Nanobody mutants against ThiS

The target was the bacterial thiamine biosynthesis protein ThiS.

Target sequence: MHLMVNGQEKELAAGSTVADLVADCGFRPGSVVVERNEEIVSGEAWRDVQLATDDVIEIVQFMGGGC

Starting nanobody, numbered sequentially along the chain: QVQLVESGGGLVQAGASLRLSCAASGSSSFLRYGIFGWYRQAPGKQRELVAAINNESGYTNYADSVKGRFTISRDRAKNMVYLQMNSLKPEDTAVYYCNFRRLSRGRLVESWGQGTQVTVSS

Folding the sequences together gives this model.
């Protein structure tokens, strides 16, 4: 599936969660703040929120780089 | 809108400790989903990240130069963030800034404090 992450297109397997995206970007659990479609996704919900095609994801981090 | 006020800076000898405090103004619900950071800037150098804490999760990150000596922590009930600085070195001399950042409606919202001076003499 295709989605937008920090303004760039990204491909993920169908059924991927917010937690899967964060790990794929190389961030450790809890190390970033995530907004999906203009709504904050609480860190405790990352494992339970499935991503969908054309989702718009914003990630804020301190480790440099992006996804 | 978040305002940040640092305190606790000063002049100390090498090997000493200091504790910096950052008081954040704003609703606790808004602050919960943000990241607090301590940055520093020495004369003639670029501002650099020292330590960061995710206010929600408590996850911390540190610059390599301070690992094992500095500890960031937060008190969500008081909207306070702290930097415990142990085994201070002259190269830690800088103005230290508190930072807060989070996402709101698809954009980054960021605030800086005015800074507090830390000077470490040999």
């Amino acid at each position: 599936m295709h989605l937008m992450v920090n303004g760039q297109e990204k491909e993920l397997a169908a059924g991927s969660t917010v937690a899967d995206l964060v790990a794929d970007c190389g961030f450790r659990p809890g190390s970033v703040v995530v907004e999906r479609n203009e709504e904050i996704v609480s860190g405790e919900a990352w494992r339970d929120v499935q991503l969908a095609t054309d989702d718009v994801i914003e990630i804020v981090q301190f480790m440099g780089g992006g996804c | 809108q978040v305002q940040l006020v640092e305190s606790g800076g000063g002049l100390v000898q090498a090997g000493a400790s200091l504790r910096l405090s950052c008081a954040a103004s704003g609703s606790s619900s808004f602050l919960r989903y943000g990241i607090f950071g301590w940055y520093r800037q020495a004369p003639g150098k670029q501002r650099e990240l020292v330590a960061a804490i995710n206010n929600e999760s408590g996850y911390t990150n540190y610059a390599d130069s301070v690992k094992g000596r500095f500890t960031i922590s937060r008190d969500r009930a008081k909207n306070m963030v702290y930097l415990q600085m142990n085994s201070l070195k002259p190269e830690d001399t800088a103005v230290y800034y508190c930072n807060f950042r989070r996402l709101s409606r698809g954009r980054l919202v960021e605030s800086w404090g005015q800074g507090t001076q830390v000077t470490v003499s040999s």

All structures and outcomes here are computational predictions, and none has been tested by experiment.

Mutant 1. R32→Y, in CDR1, was predicted to bind more tightly than the starting nanobody. Neither the arginine nor the tyrosine made steady contact with ThiS. The changes appeared in CDR3, where the binder's R101 gained a hydrogen bond to the backbone of target Q61 and its L103 gained packing against target V33 and V34. Trading a flexible, charged side chain for an aromatic one may have helped the loops settle against the target, though any such effect was indirect. This mutant became the current lead.

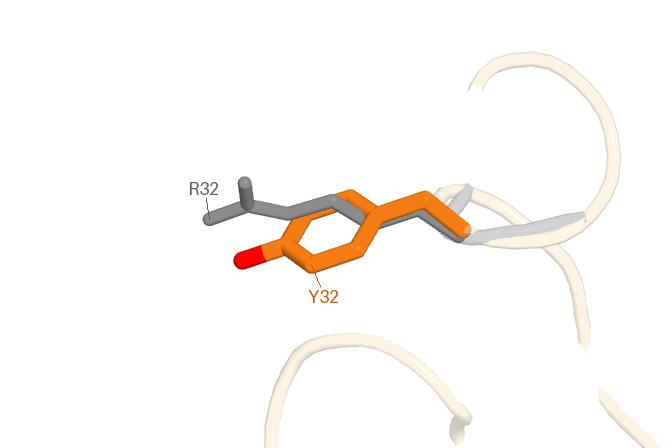
R32→Y, with no target residue near enough to draw; throughout the close-ups, the old side chain is gray, the new one orange and any target residues blue. Throughout, dashed lines are the polar contacts of just the one model drawn; the discussion ignores those that don't recur across predictions.

Mutant 2. I35→M, also in CDR1, was expected to hurt binding relative to the current lead. The isoleucine had packed against target V33, Q61 and F62. Methionine kept these partners and reached target V32 and V60 as well, but the binder's L103 lost touch with target V34 and I59. The longer, more flexible side chain may have made its new contacts at the expense of the CDR3 fit nearby. I35 was retained.

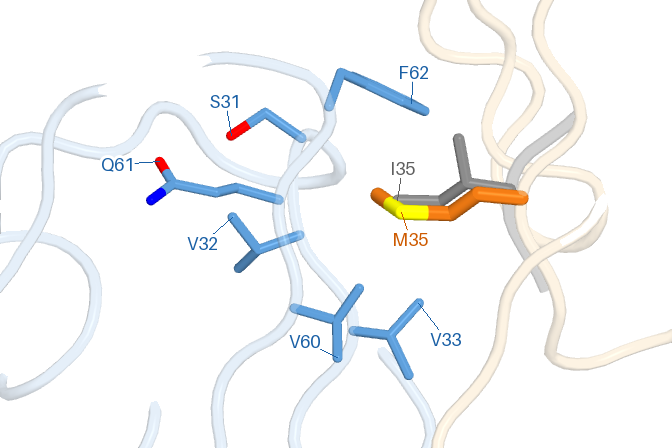
I35→M, shown with target S31, V32, V33, V60, Q61 and F62.

Mutant 3. R101→I, in CDR3, was predicted to boost binding. The arginine had lain against target V60 and hydrogen-bonded to the backbone of Q61, whereas the isoleucine packed on target F62. In the binder's framework, Y39 lost a hydrogen bond to the target F62 backbone and L49 lost contact with target M63. The gain despite these losses suggested that a compact hydrophobic side chain suited the greasy surface around V60 and F62 better than a charged one, which is costly to strip of water. The substitution joined R32→Y in the current lead.

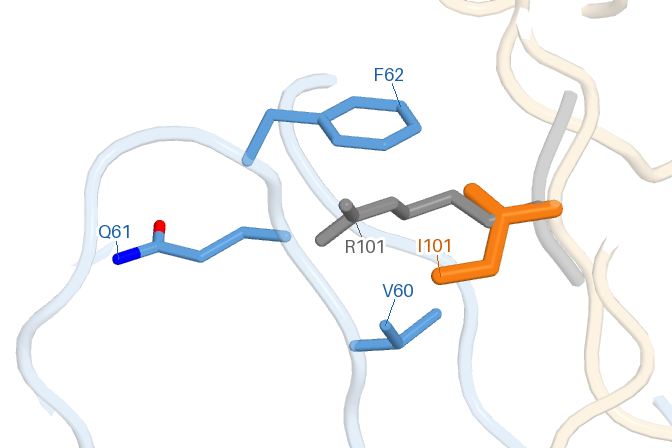
R101→I beside target V60, Q61 and F62.

Mutant 4. With N54→W in CDR2, the nanobody was much less likely to bind, by the model. The asparagine had hydrogen-bonded to the backbone of target G30 and V32, where a loop runs into a strand. Tryptophan packed on target S31 and V32 but made neither bond, and the binder's L103 came away from target V33 and V34. Exposed backbone is well served by a small polar partner, and the bulky ring probably both removed that pairing and disturbed the fit. N54 stayed.

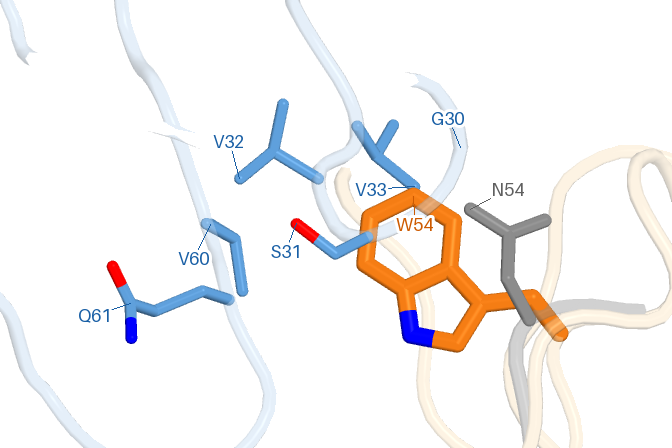
N54→W among target G30, S31, V32, V33, V60 and Q61.

Mutant 5. The CDR3 pair R105→K/G106→Y was predicted to bind more weakly than the current lead. Both positions hydrogen-bonded to target E35 through their backbones, before and after the change. The tyrosine added packing against target N37, E38, V56 and E58, and the binder's I35 picked up target V60, so the contacts did not explain the decline. Glycine may have allowed a loop shape that tyrosine strained, but the two substitutions were not tested separately. Neither was kept.

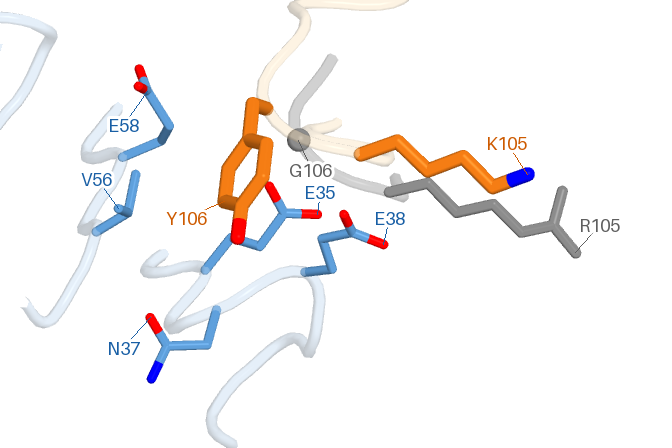
R105→K/G106→Y with target E35, N37, E38, V56 and E58.

Mutant 6. L103→E, in CDR3, was predicted to diminish binding sharply. The leucine had nestled among target V33, V34, E35, E58, I59 and V60, across neighboring strands. With glutamate, the model could not place the nanobody with any confidence, so there were no new contacts to read. The likely cause was a negative charge pushed into a largely hydrophobic patch already flanked by two target glutamates. The current lead kept L103.

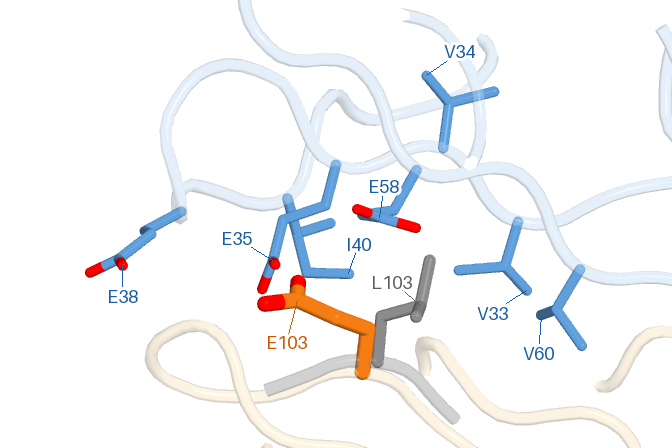
L103→E overlaid on the earlier design's pose, with target V33, V34, E35, E38, I40, E58 and V60.

Mutant 7. F36→L, in CDR1, left predicted binding about the same. The phenylalanine had only grazed target F62, and the leucine had no lasting contact with ThiS. Elsewhere, the binder's I35 gained packing on target V60 while its A52 lost target F62. Position 36 appeared to contribute little directly and to accept either hydrophobic side chain. The substitution was not adopted.

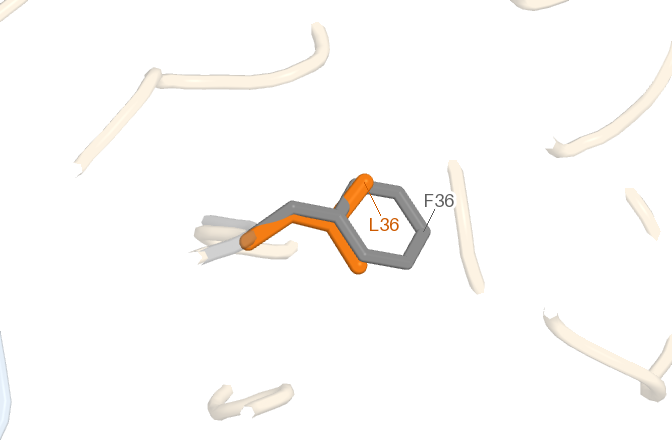
F36→L, with no target residue close enough to be shown.

Mutant 8. S104→F/L108→I, both in CDR3, was expected to help binding. The serine had just brushed target E35, whereas F104 hydrogen-bonded to it through the backbone. L108 had rested on target V60, but I108 made no steady contact, and the binder's I101 lost its packing on target F62. Since the new bond did not involve the phenyl ring, the benefit may have come from a loop shape that presented its backbone better to E35. Neither substitution could be credited alone, and both were carried into the current lead.

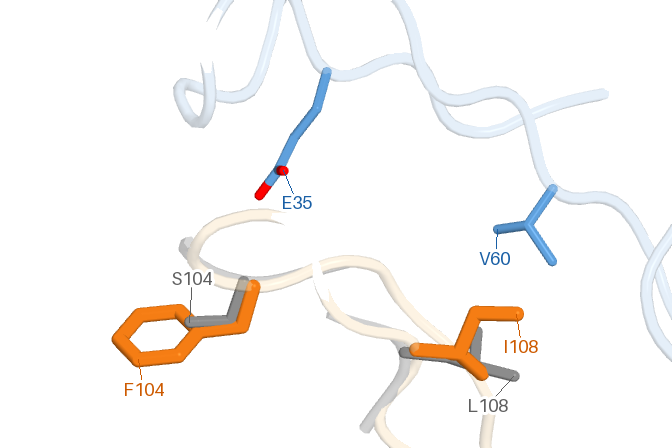
S104→F/L108→I near target E35 and V60.

Mutant 9. Weaker binding was predicted for E56→D, in CDR2. The glutamate had hydrogen-bonded to target S42 and to the backbone of G43, at the start of a helix. Aspartate made only glancing contact with these residues. It has the same charge but is one methylene shorter, so reach seemed to be what mattered: the carboxylate probably no longer came close enough to accept the bonds. E56 was retained.

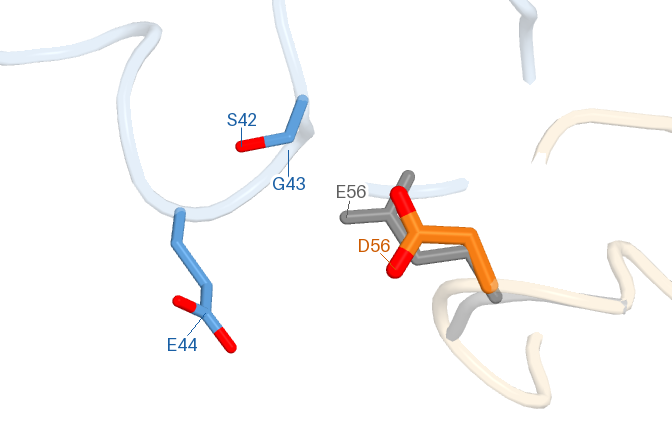
E56→D next to target S42, G43 and E44.

Mutant 10. Y33→R/Y59→F, in CDR1 and CDR2 respectively, made the nanobody far less likely to bind, by the model. The binder's Y33 had packed on target I40 and S42, and its Y59 had lain along target R28, G30 and S31. The mutant gave no reliable binding arrangement. Placing a charge against I40 could have been costly, as could removing a hydroxyl beside a polar loop, but the blame could not be divided between them. Both tyrosines stayed.

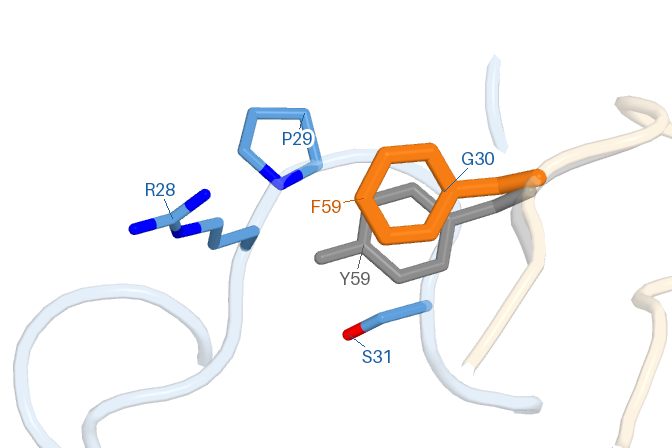
The Y59→F substitution overlaid on the earlier design's pose, with target R28, P29, G30 and S31.

Mutant 11. Y33→W, in CDR1, made no appreciable difference to predicted binding. Tryptophan packed on target I40 and S42 just as tyrosine had. This suggested that an aromatic face served well here, and that a larger one was tolerated without adding anything. It fitted the possibility that arginine at this position had harmed mutant 10, without proving it. The current lead kept Y33.

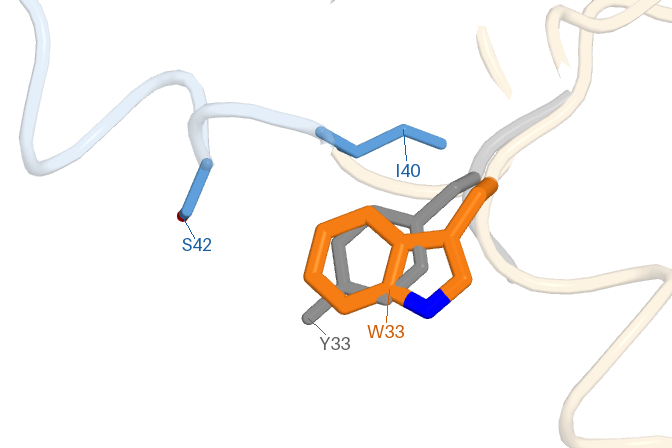
Y33→W against target I40 and S42.

Mutant 12. S57→N, in CDR2, was predicted to bind much more weakly. The serine had sat against target G30 and hydrogen-bonded to its backbone. Asparagine hardly touched G30, and the binder's nearby N54 lost its bond to the target V32 backbone. Glycine lets a partner approach the main chain closely, and even a modestly larger polar residue apparently could not keep that snug fit. The substitution was dropped.

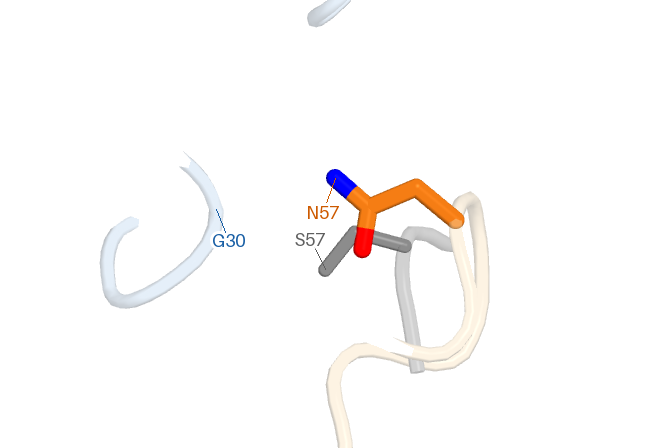
S57→N beside target G30.

Mutant 13. G34→K, in CDR1, was expected to hurt binding severely. The glycine had been in marginal contact with target V33, and with lysine the model settled on no trustworthy complex. A long, charged side chain probably had no room against the valine-rich target surface, although a change in the shape of CDR1 was also possible. Slight contact evidently did not make this position free to vary. G34 remained.

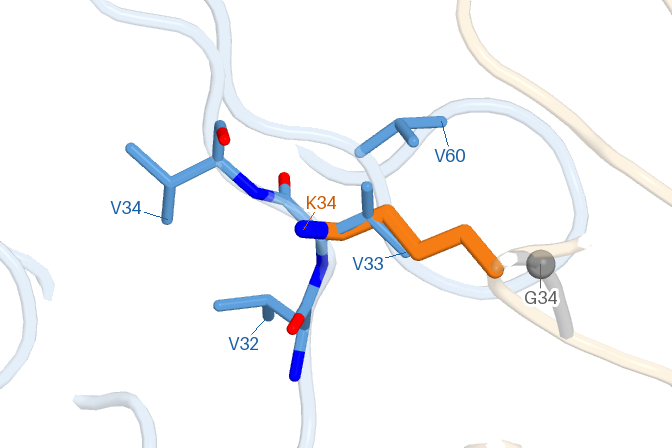
G34→K overlaid on the earlier design's pose, with target V32, V33, V34 and V60.

Mutant 14. A steep fall in binding was predicted for G34→A/S57→N, spanning CDR1 and CDR2. The alanine made no steady contact where glycine had skimmed target V33. N57 again lacked the serine's bond to target G30, and the binder's N54 again lost its bond to target V32, although framework Y39 gained one to the target F62 backbone. S57→N alone had already caused a large predicted loss, so the effect of the alanine remained unclear. Neither substitution was taken forward.

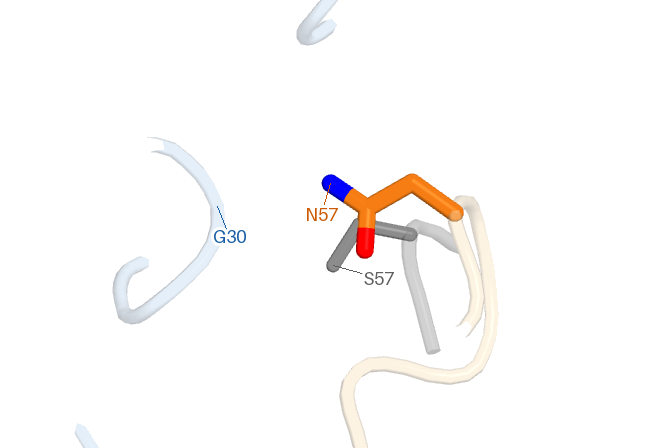
The S57→N substitution of this double mutant, with target G30.

Mutant 15. I101→A/R105→K, in CDR3, was predicted to diminish binding greatly. In the current lead I101 packed on target V60, which alanine no longer reached, while K105 preserved the backbone bond to target E35. The binder also lost the packing of L49 on target F62, the bond from N54 to target V32 and the packing of L103 on target I59, while its N61 gained contact with target M63. Lost hydrophobic bulk at 101 plausibly loosened the interface. However, R105→K had also been present in mutant 5 and could have contributed. Both substitutions were discarded.

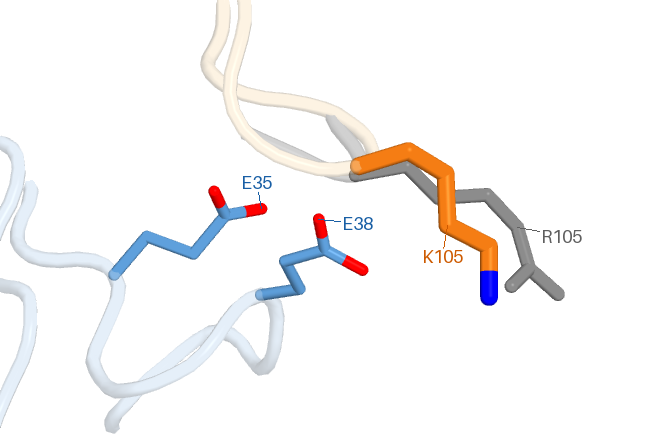
The R105→K substitution with target E35 and E38.

Mutant 16. S57→H, in CDR2, left the nanobody much less likely to bind, by the model. Histidine lost the serine's hydrogen bond to the target G30 backbone and only skimmed target P29, G30 and G43. The binder's N54 lost its bond to target V32, and its Y59 came off target R28 and S31. As with asparagine, a larger side chain seemed to pry CDR2 away from the target loop. S57 was kept.

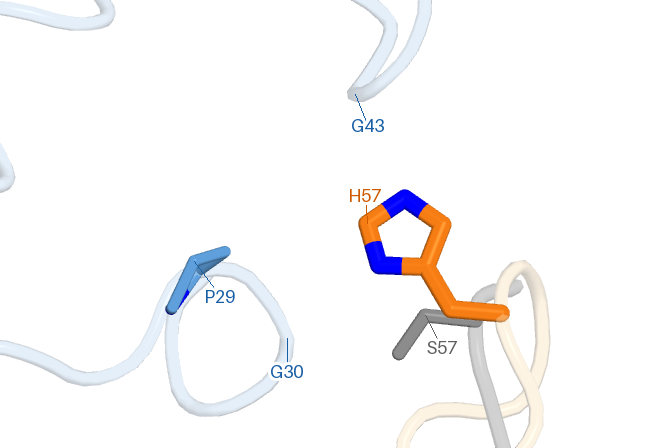
S57→H with target P29, G30 and G43.

The best design overall was mutant 8, carrying R32→Y/R101→I/S104→F/L108→I. It was predicted to bind far more tightly than the starting nanobody, and its interface was modelled with confidence.

Final sequence: QVQLVESGGGLVQAGASLRLSCAASGSSSFLYYGIFGWYRQAPGKQRELVAAINNESGYTNYADSVKGRFTISRDRAKNMVYLQMNSLKPEDTAVYYCNFIRLFRGRIVESWGQGTQVTVSS

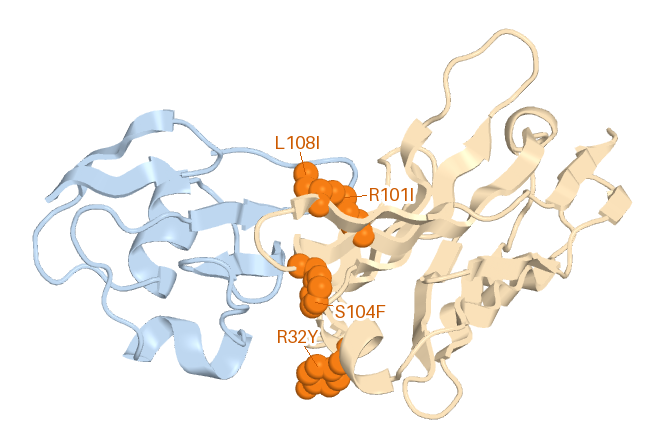
The final complex, with ThiS in pale blue, the nanobody in pale orange and the side chains that differ from the start as orange spheres.

The predictions favored a binder that covered the hydrophobic strand surface of ThiS with aliphatic side chains: L103 among target V33, V34, I59 and V60, I101 on target V60, and I35 on target V32, V33 and Q61. The binder's Y39, L49, A52, N61 and W112 extended this cover to target F62 and M63. Tyrosine or tryptophan at binder position 33 suited target I40 and S42, and tyrosine was preferred to arginine at 32 despite making no steady contact.

Around that core, the model favored precisely sized polar residues: N54 and S57 for the target backbone at G30 and V32, with Y59 alongside, and a full-length glutamate at 56 for target S42 and G43. Target E35 was held by the backbone of binder residues 104 to 106, so loop shape probably mattered there. The predictions argued against charge at binder position 103, lysine in place of G34, larger side chains at 54 or 57 and a shorter one at 56. They also argued against judging a substitution by added contacts alone, since both I35→M and R105→K/G106→Y touched more of ThiS at the changed positions yet were predicted to bind more weakly.